The target was a DUF5333 domain-containing protein from Rhodobacterales.

Target sequence: MFRLTQIALALSLTVTAGMAQALPPLGDNPRVRAEFLSAAVGDEIRKNCPTISARFFRVMARAKELEDYALSLGYTKDDITRMRKDPANKAELKRLRDTYLAQNGVTPGDAESYCRLGLAEIEKNSLTGWLLRAN

Starting binder sequence: QEKKIIVLILIAILKEIAKNFNNDDDTTFGDFFDLKDIFEEIKKILKEYLGEDEIEEFFDALE

The predicted pose of the binder on its target:
């Protein structure tokens, strides 16, 4: 039969650990990451493909929905601003964007490769494609 | 009648903003993130005149 002291020590450790918890970095949230990546990819497509435009009002609606999502989890507007403006987060987003573009057949300076990806994203109505319109 | 004029002005402003966004190679979607709050206020005004069920379809039609 194990002693009651072992149970008491385990309980005190669990209480202490619980008191130290804070919300994880917002930039690590999977939905936040996916939606910022989709916006960054879509932005690069519209800038490099002359026949694809951004659906500006959809971009604004997605931004509001993402803000509301973060607020619902307990983050503040200041948390969102800090996450967006953090240079490390910006650099990681650029890296992830460039990796996605390269993995999907985009060659920098080749407008046709951007257009081909944009049309594919629009056709499958991906997170990225929903933000875009072919002219 | 005055309400109709306000709505037309807001629509013209929104269309110009969207056009300038698409013609601007130096800005990003992230640069416009803070404009979402202004856009939500304009949506509230337009919902009063257009109805909530029509607002998203209305914006899709503008683009």
């Amino acid at each position: 039969m194990f002693r009651l002291t072992q149970i008491a020590l385990a309980l005190s450790l669990t209480v202490t650990a619980g008191m130290a918890q804070a919300l994880p970095p917002l930039g690590d949230n999977p939905r936040v990451r996916a939606e910022f990546l989709s916006a960054a990819v879509g932005d690069e497509i519209r800038k490099n493909c002359p026949t694809i435009s951004a659906r500006f009002f959809r971009v604004m609606a997605r931004a509001k929905e993402l803000e509301d999502y973060a607020l619902s989890l307990g983050y503040t507007k200041d948390d969102i601003t800090r996450m967006r403006k953090d240079p490390a987060n910006k650099a990681e987003l650029k890296r992830l964007r460039d990796t996605y573009l390269a993995q999907n057949g985009v060659t920098p300076g080749d407008a046709e490769s951007y257009c081909r990806l944009g049309l594919a994203e629009i056709e499958k109505n991906s997170l990225t494609g929903w933000l875009l319109r072919a002219n | 009648q005055e309400k109709k004029i306000i709505v037309l002005i807001l629509i013209a402003i929104l269309k110009e903003i969207a056009k300038n966004f698409n013609n601007d190679d130096d800005t990003t979607f992230g640069d416009f993130f803070d404009l979402k709050d202004i856009f939500e206020e304009i949506k509230k005004i337009l919902k009063e005149y257009l109805g909530e069920d029509e607002i998203e379809e209305f914006f899709d039609a503008l683009e």

All structures and binding outcomes here were predicted by computer, and none was measured.

## Candidate 1

The starting binder, the initial template, received Asn22Tyr/Phe33Gln/Glu40Lys/Glu63Lys. On the target, Asn22 had touched Ser53 and Ala54, Phe33 had packed against Ala63, Ile80 and Arg84, Glu40 had met Lys64, and Glu63 had hydrogen-bonded to the backbone of Phe56 and Phe57.

The candidate ranked far worse and could not be placed reliably on the target. With no contacts to inspect, plausible causes included losing an aromatic ring and putting lysines beside the target's basic residues.

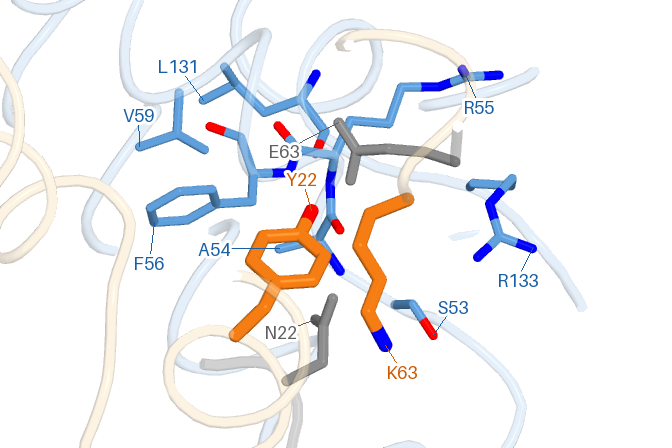
Glu63Lys and Asn22Tyr, laid onto the earlier pose near target Ala54, Arg55 and Phe56, with old side chains gray, new ones orange and target residues blue. Throughout, dashed lines are the polar contacts of just the one model drawn; a bond that most other predictions lack is treated as absent in the text.

## Candidate 2

Phe33Ile/Lys36Arg/Glu63Arg revisited binder positions 33 and 63 and changed Lys36, which had formed a salt bridge with target Glu67.

This scored far below the template, again without a trustworthy pose. Both candidates so far had removed the Phe33 ring and made position 63 positive near target Arg55 and Arg133, so either change may have been costly.

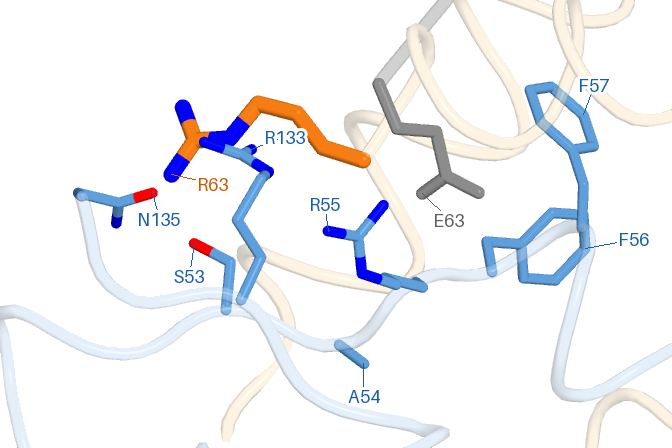
Glu63Arg, laid onto the earlier pose near target Arg55, Phe56, Phe57 and Arg133.

## Candidate 3

In Ile17Leu/Phe59Leu/Glu63Asp, the first two substitutions replaced residues resting on target Phe56 and Phe57, respectively. The third shortened the terminal acid that had hydrogen-bonded to the backbone of both.

A large predicted gain made this the template. The leucines kept their predecessors' partners, while Asp63 retained the backbone hydrogen bonds and added one to target Arg58. Backbone NH groups suit a carboxylate, and the shorter side chain may have fitted them better, although its effect was not isolated.

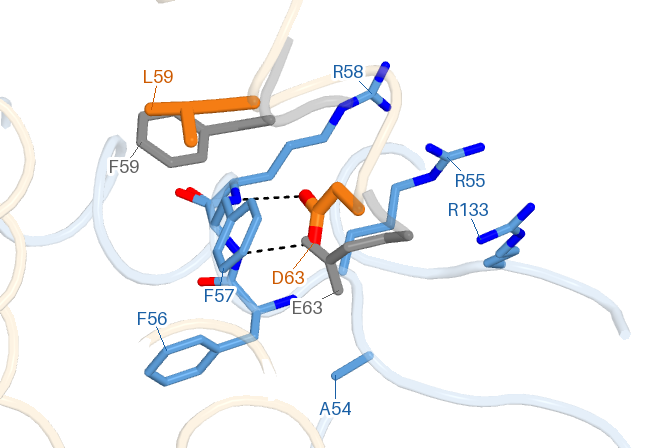
Glu63Asp and Phe59Leu beside target Arg55, Phe56, Phe57 and Arg58.

## Candidate 4

Leu35Phe/Phe39Leu/Glu40Met/Leu62Met altered mostly nonpolar contacts. Leu35 had touched target Phe56 and Met60, Phe39 had covered Phe57 and Met60, Glu40 had lain against Lys64, and Leu62 had met Phe57.

By the model, this candidate was less likely to bind. Phe35 no longer reached target Met60, while the other new residues kept the same partners. The exchanged shapes may have fitted less closely, but the contacts explained little.

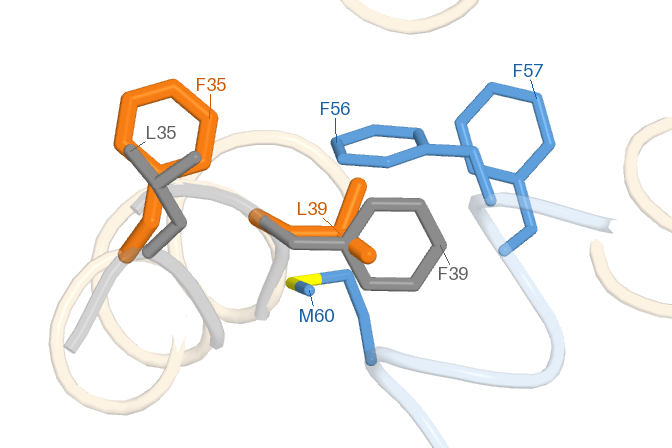
Phe39Leu and Leu35Phe with target Phe56, Phe57 and Met60.

## Candidate 5

Gly30Glu/Asp34His/Asp37Asn/Leu59Glu redistributed charge. Target Arg84 had hydrogen-bonded to the Gly30 backbone and paired with Asp34. Asp37 had paired with target Lys77, close to the like-charged Glu67, and Leu59 had packed on target Phe57.

The predicted loss was large. Glu30 made a salt bridge to Arg84, but His34 had no stable contact and Asn37 traded its salt bridge for a hydrogen bond to target Lys64. Losing the aspartates' ion pairs and placing Glu59 against an aromatic ring probably outweighed the new pairing.

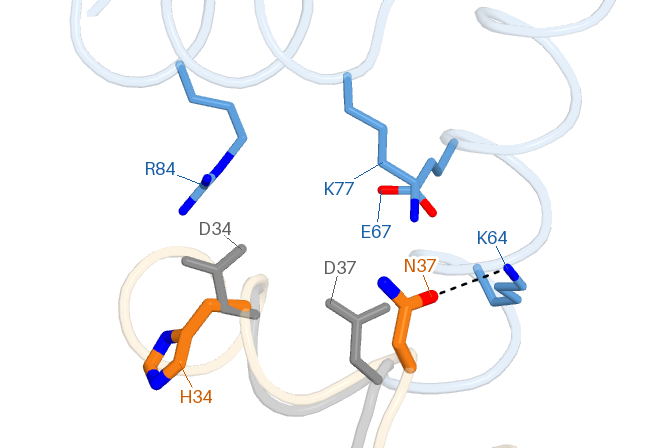
Asp37Asn and Asp34His near target Lys64, Glu67, Lys77 and Arg84.

## Candidate 6

The substitutions were Ala18Lys/Thr27Met/Lys36Tyr. Ala18 had touched target Phe56, the Thr27 backbone had hydrogen-bonded to target Lys47, and Lys36 had lain along target Ala63 while pairing with Glu67.

It ranked far worse than the template. Lys18 reached target Phe57 as well, and Met27 added a backbone hydrogen bond to target Arg46. Tyr36 packed on Ala63, Lys64 and Glu67 but could not form the salt bridge, a likely cost. Binder Asp63 also lost its hydrogen bond to target Arg133.

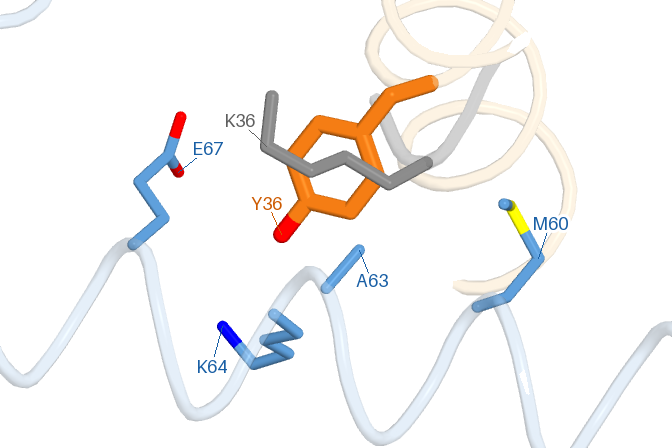
Lys36Tyr among target Met60, Ala63, Lys64 and Glu67.

## Candidate 7

Asp26Ser/Thr27Met/Phe32Leu changed two loop residues and one in the second helix. Asp26 had only grazed target Lys47, Thr27 had bonded to it through the backbone, and Phe32 had hardly reached target Met60.

The candidate scored above the template and replaced it. Ser26 made no lasting contact, the Met27 backbone bonded to target Arg46 and Lys47, and Leu32 settled against target Phe56, Val59 and Met60. A branched aliphatic side chain apparently suited that hydrophobic patch better than a flat ring, though the loop substitutions may have shared the credit.

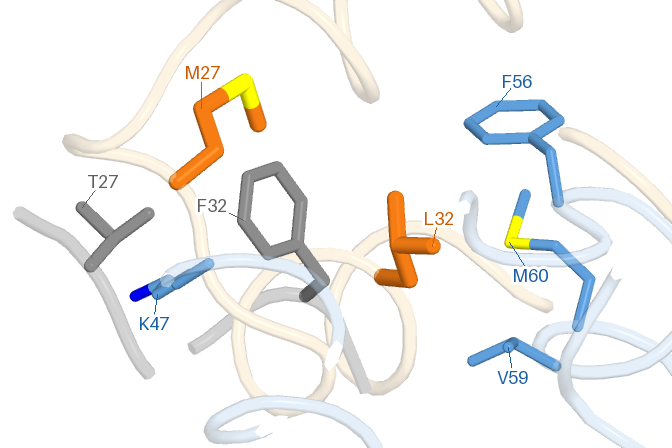
Thr27Met and Phe32Leu with target Lys47, Phe56, Val59 and Met60.

## Candidate 8

Leu14Met/Phe21Leu/Phe39Leu exchanged one set of hydrophobic side chains for another. Leu14 had touched target Phe57, and Phe39 had touched Phe57 and Met60. Phe21 had spanned target Arg46, Ala54 and Phe56, with a backbone hydrogen bond to Arg46.

The model judged binding far less likely. Met14 and Leu39 preserved their contacts, but Leu21 kept only Phe56. Leucine was probably too small to bridge the surface that the ring had covered.

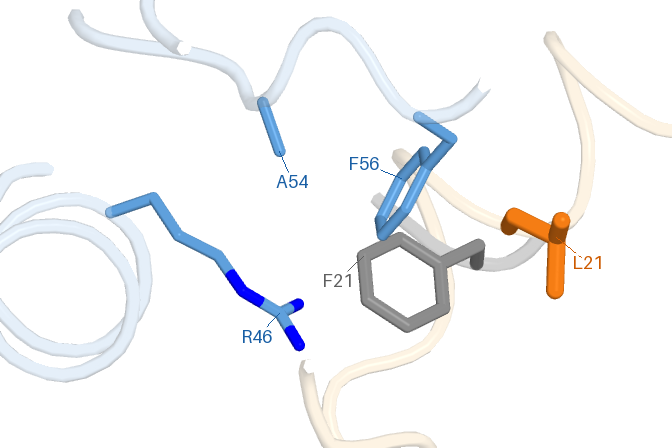
Phe21Leu beside target Arg46, Ala54 and Phe56.

## Candidate 9

Ala18Lys/Thr28Ile/Leu59Phe enlarged three side chains. Ala18 had met target Phe56 and Phe57, Thr28 had brushed target Asp43, Arg46 and Lys47, and Leu59 had rested on Phe57.

A predicted loss followed. Phe59 stayed on Phe57, Ile28 packed against Asp43, and Lys18 lost Phe57 and came near the positive target Arg133. That placement of the lysine, or a nonpolar residue against an acid, may have been unfavorable.

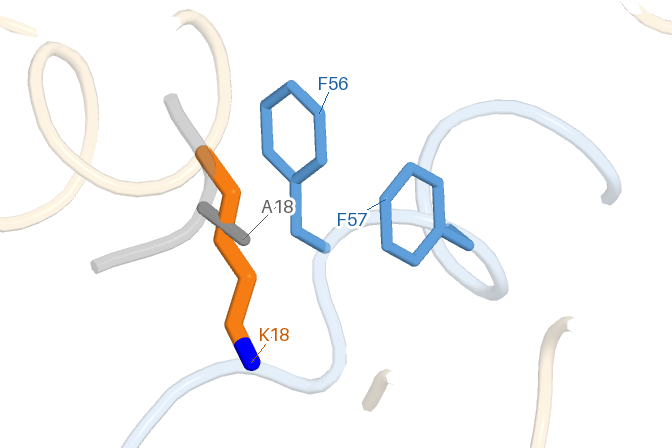
Ala18Lys next to target Phe56 and Phe57.

## Candidate 10

Ala18Leu/Phe21Gln/Met27Asp acted on the first helix and the following loop. On the target, Ala18 had touched Phe56 and Phe57, Phe21 had packed on Arg46, Ala54 and Phe56, and the Met27 backbone had bonded to Arg46 and Lys47.

The result scored far below the template. Leu18 kept only Phe56, Gln21 held no consistent contact, and Asp27 lost the backbone bonds. Binder Asn22 also let go of target Ser53 and Ala54, suggesting that this edge of the interface loosened, perhaps for want of the Phe21 ring.

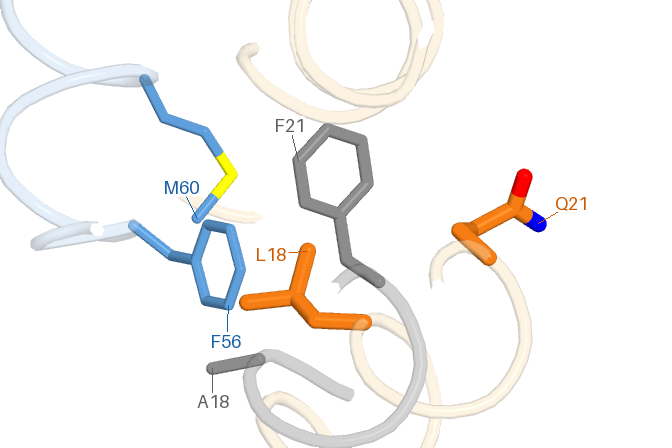
Phe21Gln and Ala18Leu near target Phe56 and Met60, with the old binder laid onto the new pose.

## Candidate 11

Leu14Ile/Glu40Asp/Leu59Tyr replaced two leucines that had packed on target Phe57 and a glutamate that had touched target Lys64.

This one ranked worse. Each new residue kept the same partner, although binder Phe39 shifted from target Phe57 to Phe56. Packing around Phe57 may have been disturbed, but the contacts gave no clear cause.

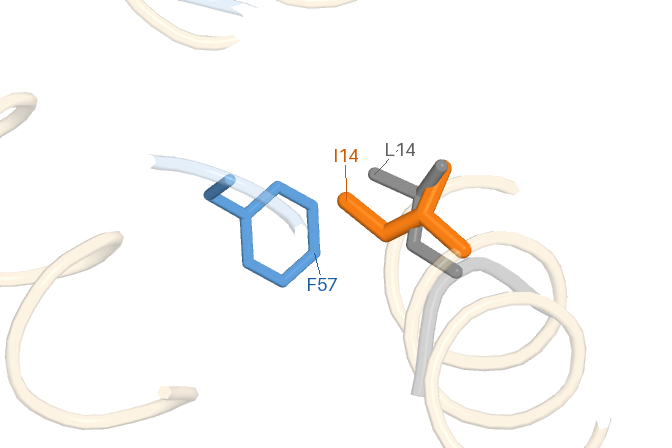
Leu14Ile against target Phe57.

## Candidate 12

The combination was Leu14Ala/Ala18Lys/Gly30Glu/Leu59Phe. Leu14, Ala18 and Leu59 had all touched target Phe57, Ala18 had also met Phe56, and Gly30 had offered target Arg84 only a backbone hydrogen bond.

The model rated it more likely to bind, and it became the template. Glu30 kept the backbone bond and added a salt bridge to Arg84, this time with binder Asp34 still present. Ala14 and Phe59 both packed on Phe57, and Lys18 lay against both target rings. The smaller Ala14 may have made room for the larger residues. Every substitution except Leu14Ala had appeared in a lower-ranked candidate, so their value probably depended on what accompanied them.

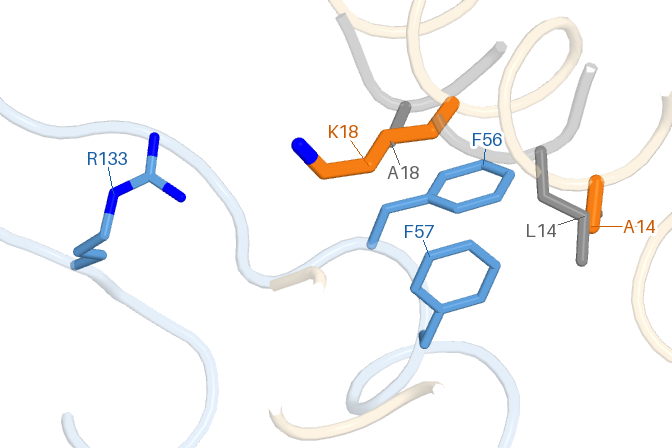
Ala18Lys and Leu14Ala with target Phe56, Phe57 and Arg133.

## Candidate 13

Lys18Met/Asp60Trp/Asp63Gln removed three charges. Lys18 had packed on target Phe56 and Phe57, Asp60 had paired with target Arg58, and Asp63 had hydrogen-bonded to the target backbone from Phe56 to Arg58.

There was a large predicted loss. Met18 touched only Phe56, Trp60 lay against target Ser53, Arg133 and Asn135, and Gln63 found no stable partner. Without its acids, the binder's C-terminal end seemed to lose its hold on this arginine-rich stretch.

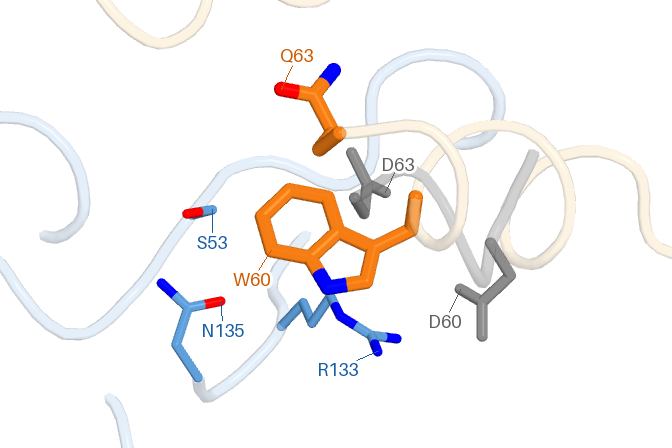
Asp63Gln and Asp60Trp near target Ser53, Arg133 and Asn135, with the old binder laid onto the new pose.

## Candidate 14

Asn22Trp/Glu30Leu/Phe59Tyr/Asp63Ala was tried on the same template, where Asn22 had no persistent contact. Glu30 had paired with target Arg84, Phe59 had packed on target Phe57, and Asp63 had bonded to the backbone around Phe57.

The candidate ranked far worse. Trp22 gained packing on target Arg46, Ala54 and Phe56, Leu30 on Phe36 and Arg84, and Tyr59 stayed on Phe57. However, the Glu30 salt bridge was gone and Ala63 was disengaged. Added hydrophobic surface apparently could not replace those polar interactions.

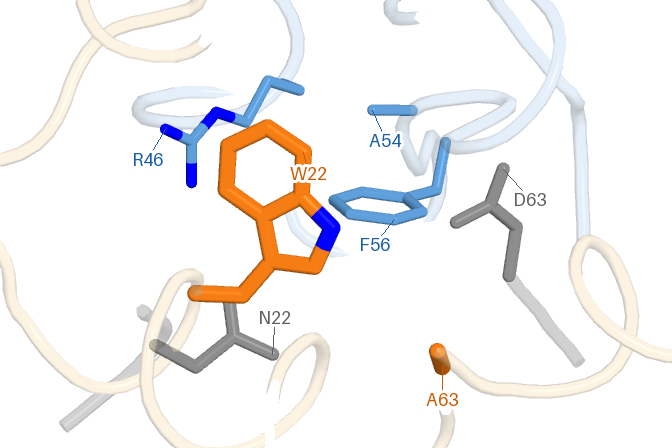
Asp63Ala and Asn22Trp near target Arg46, Ala54 and Phe56, with the old binder laid onto the new pose.

## Candidate 15

In Leu17Met/Glu30Thr/Phe39Trp, the outgoing Leu17 had touched target Phe56, Glu30 had paired with target Arg84, and Phe39 had covered target Phe57 and Met60.

It scored below the template. Met17 and Trp39 kept those partners, and Thr30 retained the backbone hydrogen bond and touched target Phe36. The missing salt bridge to Arg84 was a plausible cost, as was binder Leu35 slipping off target Phe56.

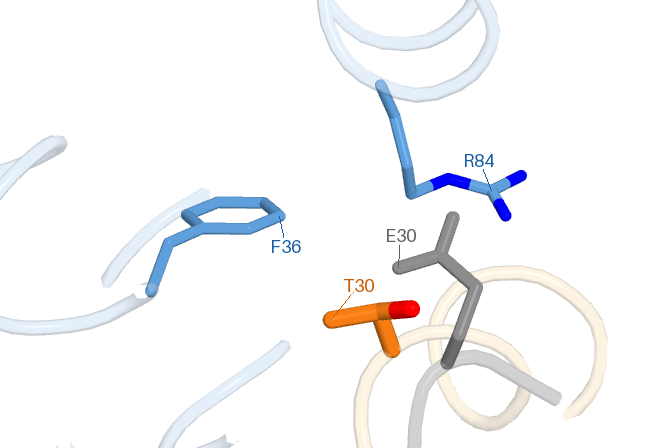
Glu30Thr beside target Phe36 and Arg84.

## Candidate 16

Leu17Val/Glu30Trp/Lys36Glu changed the leucine on target Phe56 and the residues that had formed salt bridges with target Arg84 and Glu67.

Predicted binding became far less likely. Val17 remained on Phe56, and Trp30 spread over target Phe36, Arg84 and Leu93 without an ion pair. Glu36 paired with target Lys64 but sat near the negative Glu67 and lost the packing on Met60 and Ala63. As with tyrosine earlier, the result suggested that position 36 needed to complement Glu67.

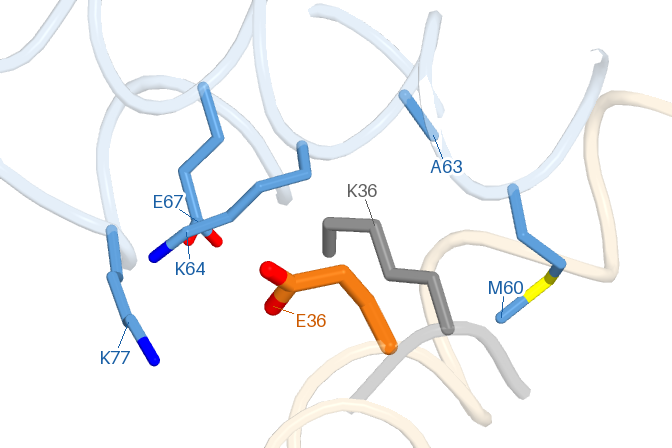
Lys36Glu among target Met60, Ala63, Lys64, Glu67 and Lys77.

## Candidate 17

Leu17Glu/Lys18Leu/Phe59Ile/Asp60Gly centered on the target's adjacent phenylalanines. Leu17 had touched Phe56, Phe59 had touched Phe57, and Lys18 had touched both, while Asp60 had paired with target Arg58.

The predicted loss was a large one. Glu17 put a charge against Phe56, Leu18 lost Phe57, Ile59 kept it, and Gly60 gave up the salt bridge. The acid on a nonpolar surface and the missing ion pair were likely costs, and glycine may also have weakened the helix.

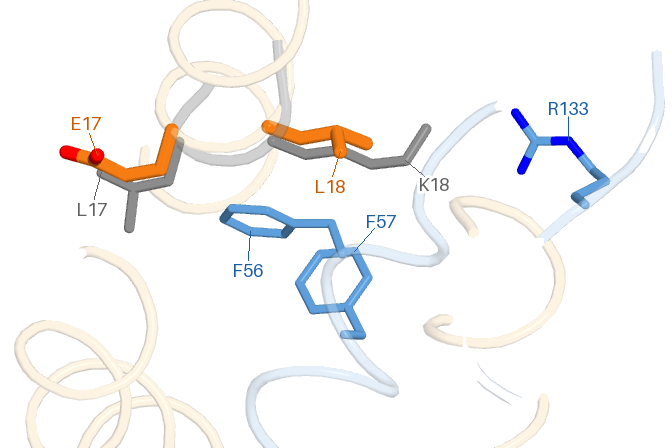
Lys18Leu and Leu17Glu with target Phe56, Phe57 and Arg133.

## Candidate 18

Phe21Val/Asp25Glu/Asp63Gln touched both ends of the target's Arg46 to Arg58 stretch. Phe21 had packed on Arg46 and Phe56, Asp25 had skimmed Lys47, and Asp63 had bonded to the backbone from Phe56 to Arg58.

The candidate scored far below the template. Val21 made a backbone hydrogen bond to Arg46 but packed only on Phe56, and Glu25 remained marginal. Gln63 kept only its backbone bond to target Arg133. The neutral amide was probably a poor substitute for the carboxylate, and valine too small to stand in for the ring.

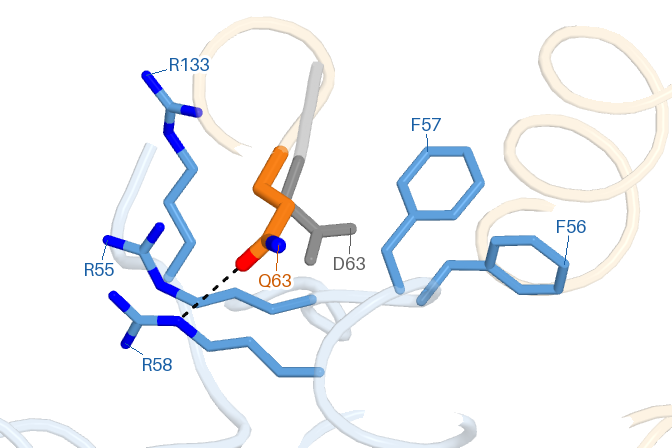
Asp63Gln near target Arg55, Phe56, Phe57, Arg58 and Arg133.

## What the predictions favor

Candidate 12 was the best design, ranking far better than the start with a confidently modelled interface. It carried Leu14Ala/Ile17Leu/Ala18Lys/Asp26Ser/Thr27Met/Gly30Glu/Phe32Leu/Glu63Asp, and position 59 had returned to phenylalanine.

Final binder sequence: QEKKIIVLILIAIAKELKKNFNNDDSMTFEDLFDLKDIFEEIKKILKEYLGEDEIEEFFDALD

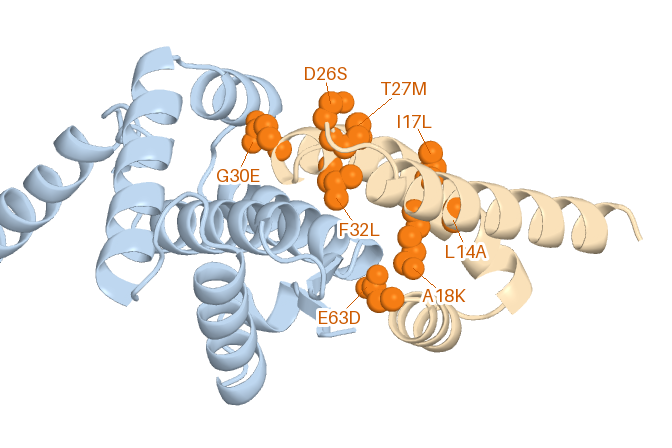
The final complex, with the target pale blue, the binder pale orange and side chains that differ from the start as orange spheres.

Because substitutions came in groups, the preferences at single positions remained inferences. The predictions favored nonpolar cover for target Phe56, Phe57 and Met60, supplied by binder Ala14, Leu17, Leu32, Leu35, Phe39, Phe59, Leu62 and the aliphatic part of Lys18. They also favored phenylalanine at binder position 21, between target Arg46 and Phe56, and at 33, against target Ala63, Ile80 and Arg84. Binder Phe29, never varied, packed broadly from target Ala39 to Arg46 and onto Val59, while the Met27 backbone held target Arg46 and Lys47.

Around this core, the model preferred matched charges: binder acids at 30 and 34 for target Arg84, at 37 for Lys77 and at 60 for Arg58, and a lysine at 36 for Glu67. At binder position 63 it favored aspartate, hydrogen-bonded to the target backbone from Phe56 to Arg58.

The changes to avoid, by these predictions, were neutral or positive residues at binder position 63, smaller replacements for Phe21 or Phe33, acids at 17 or 59 against the target's rings, and bulky hydrophobic residues in place of salt bridges.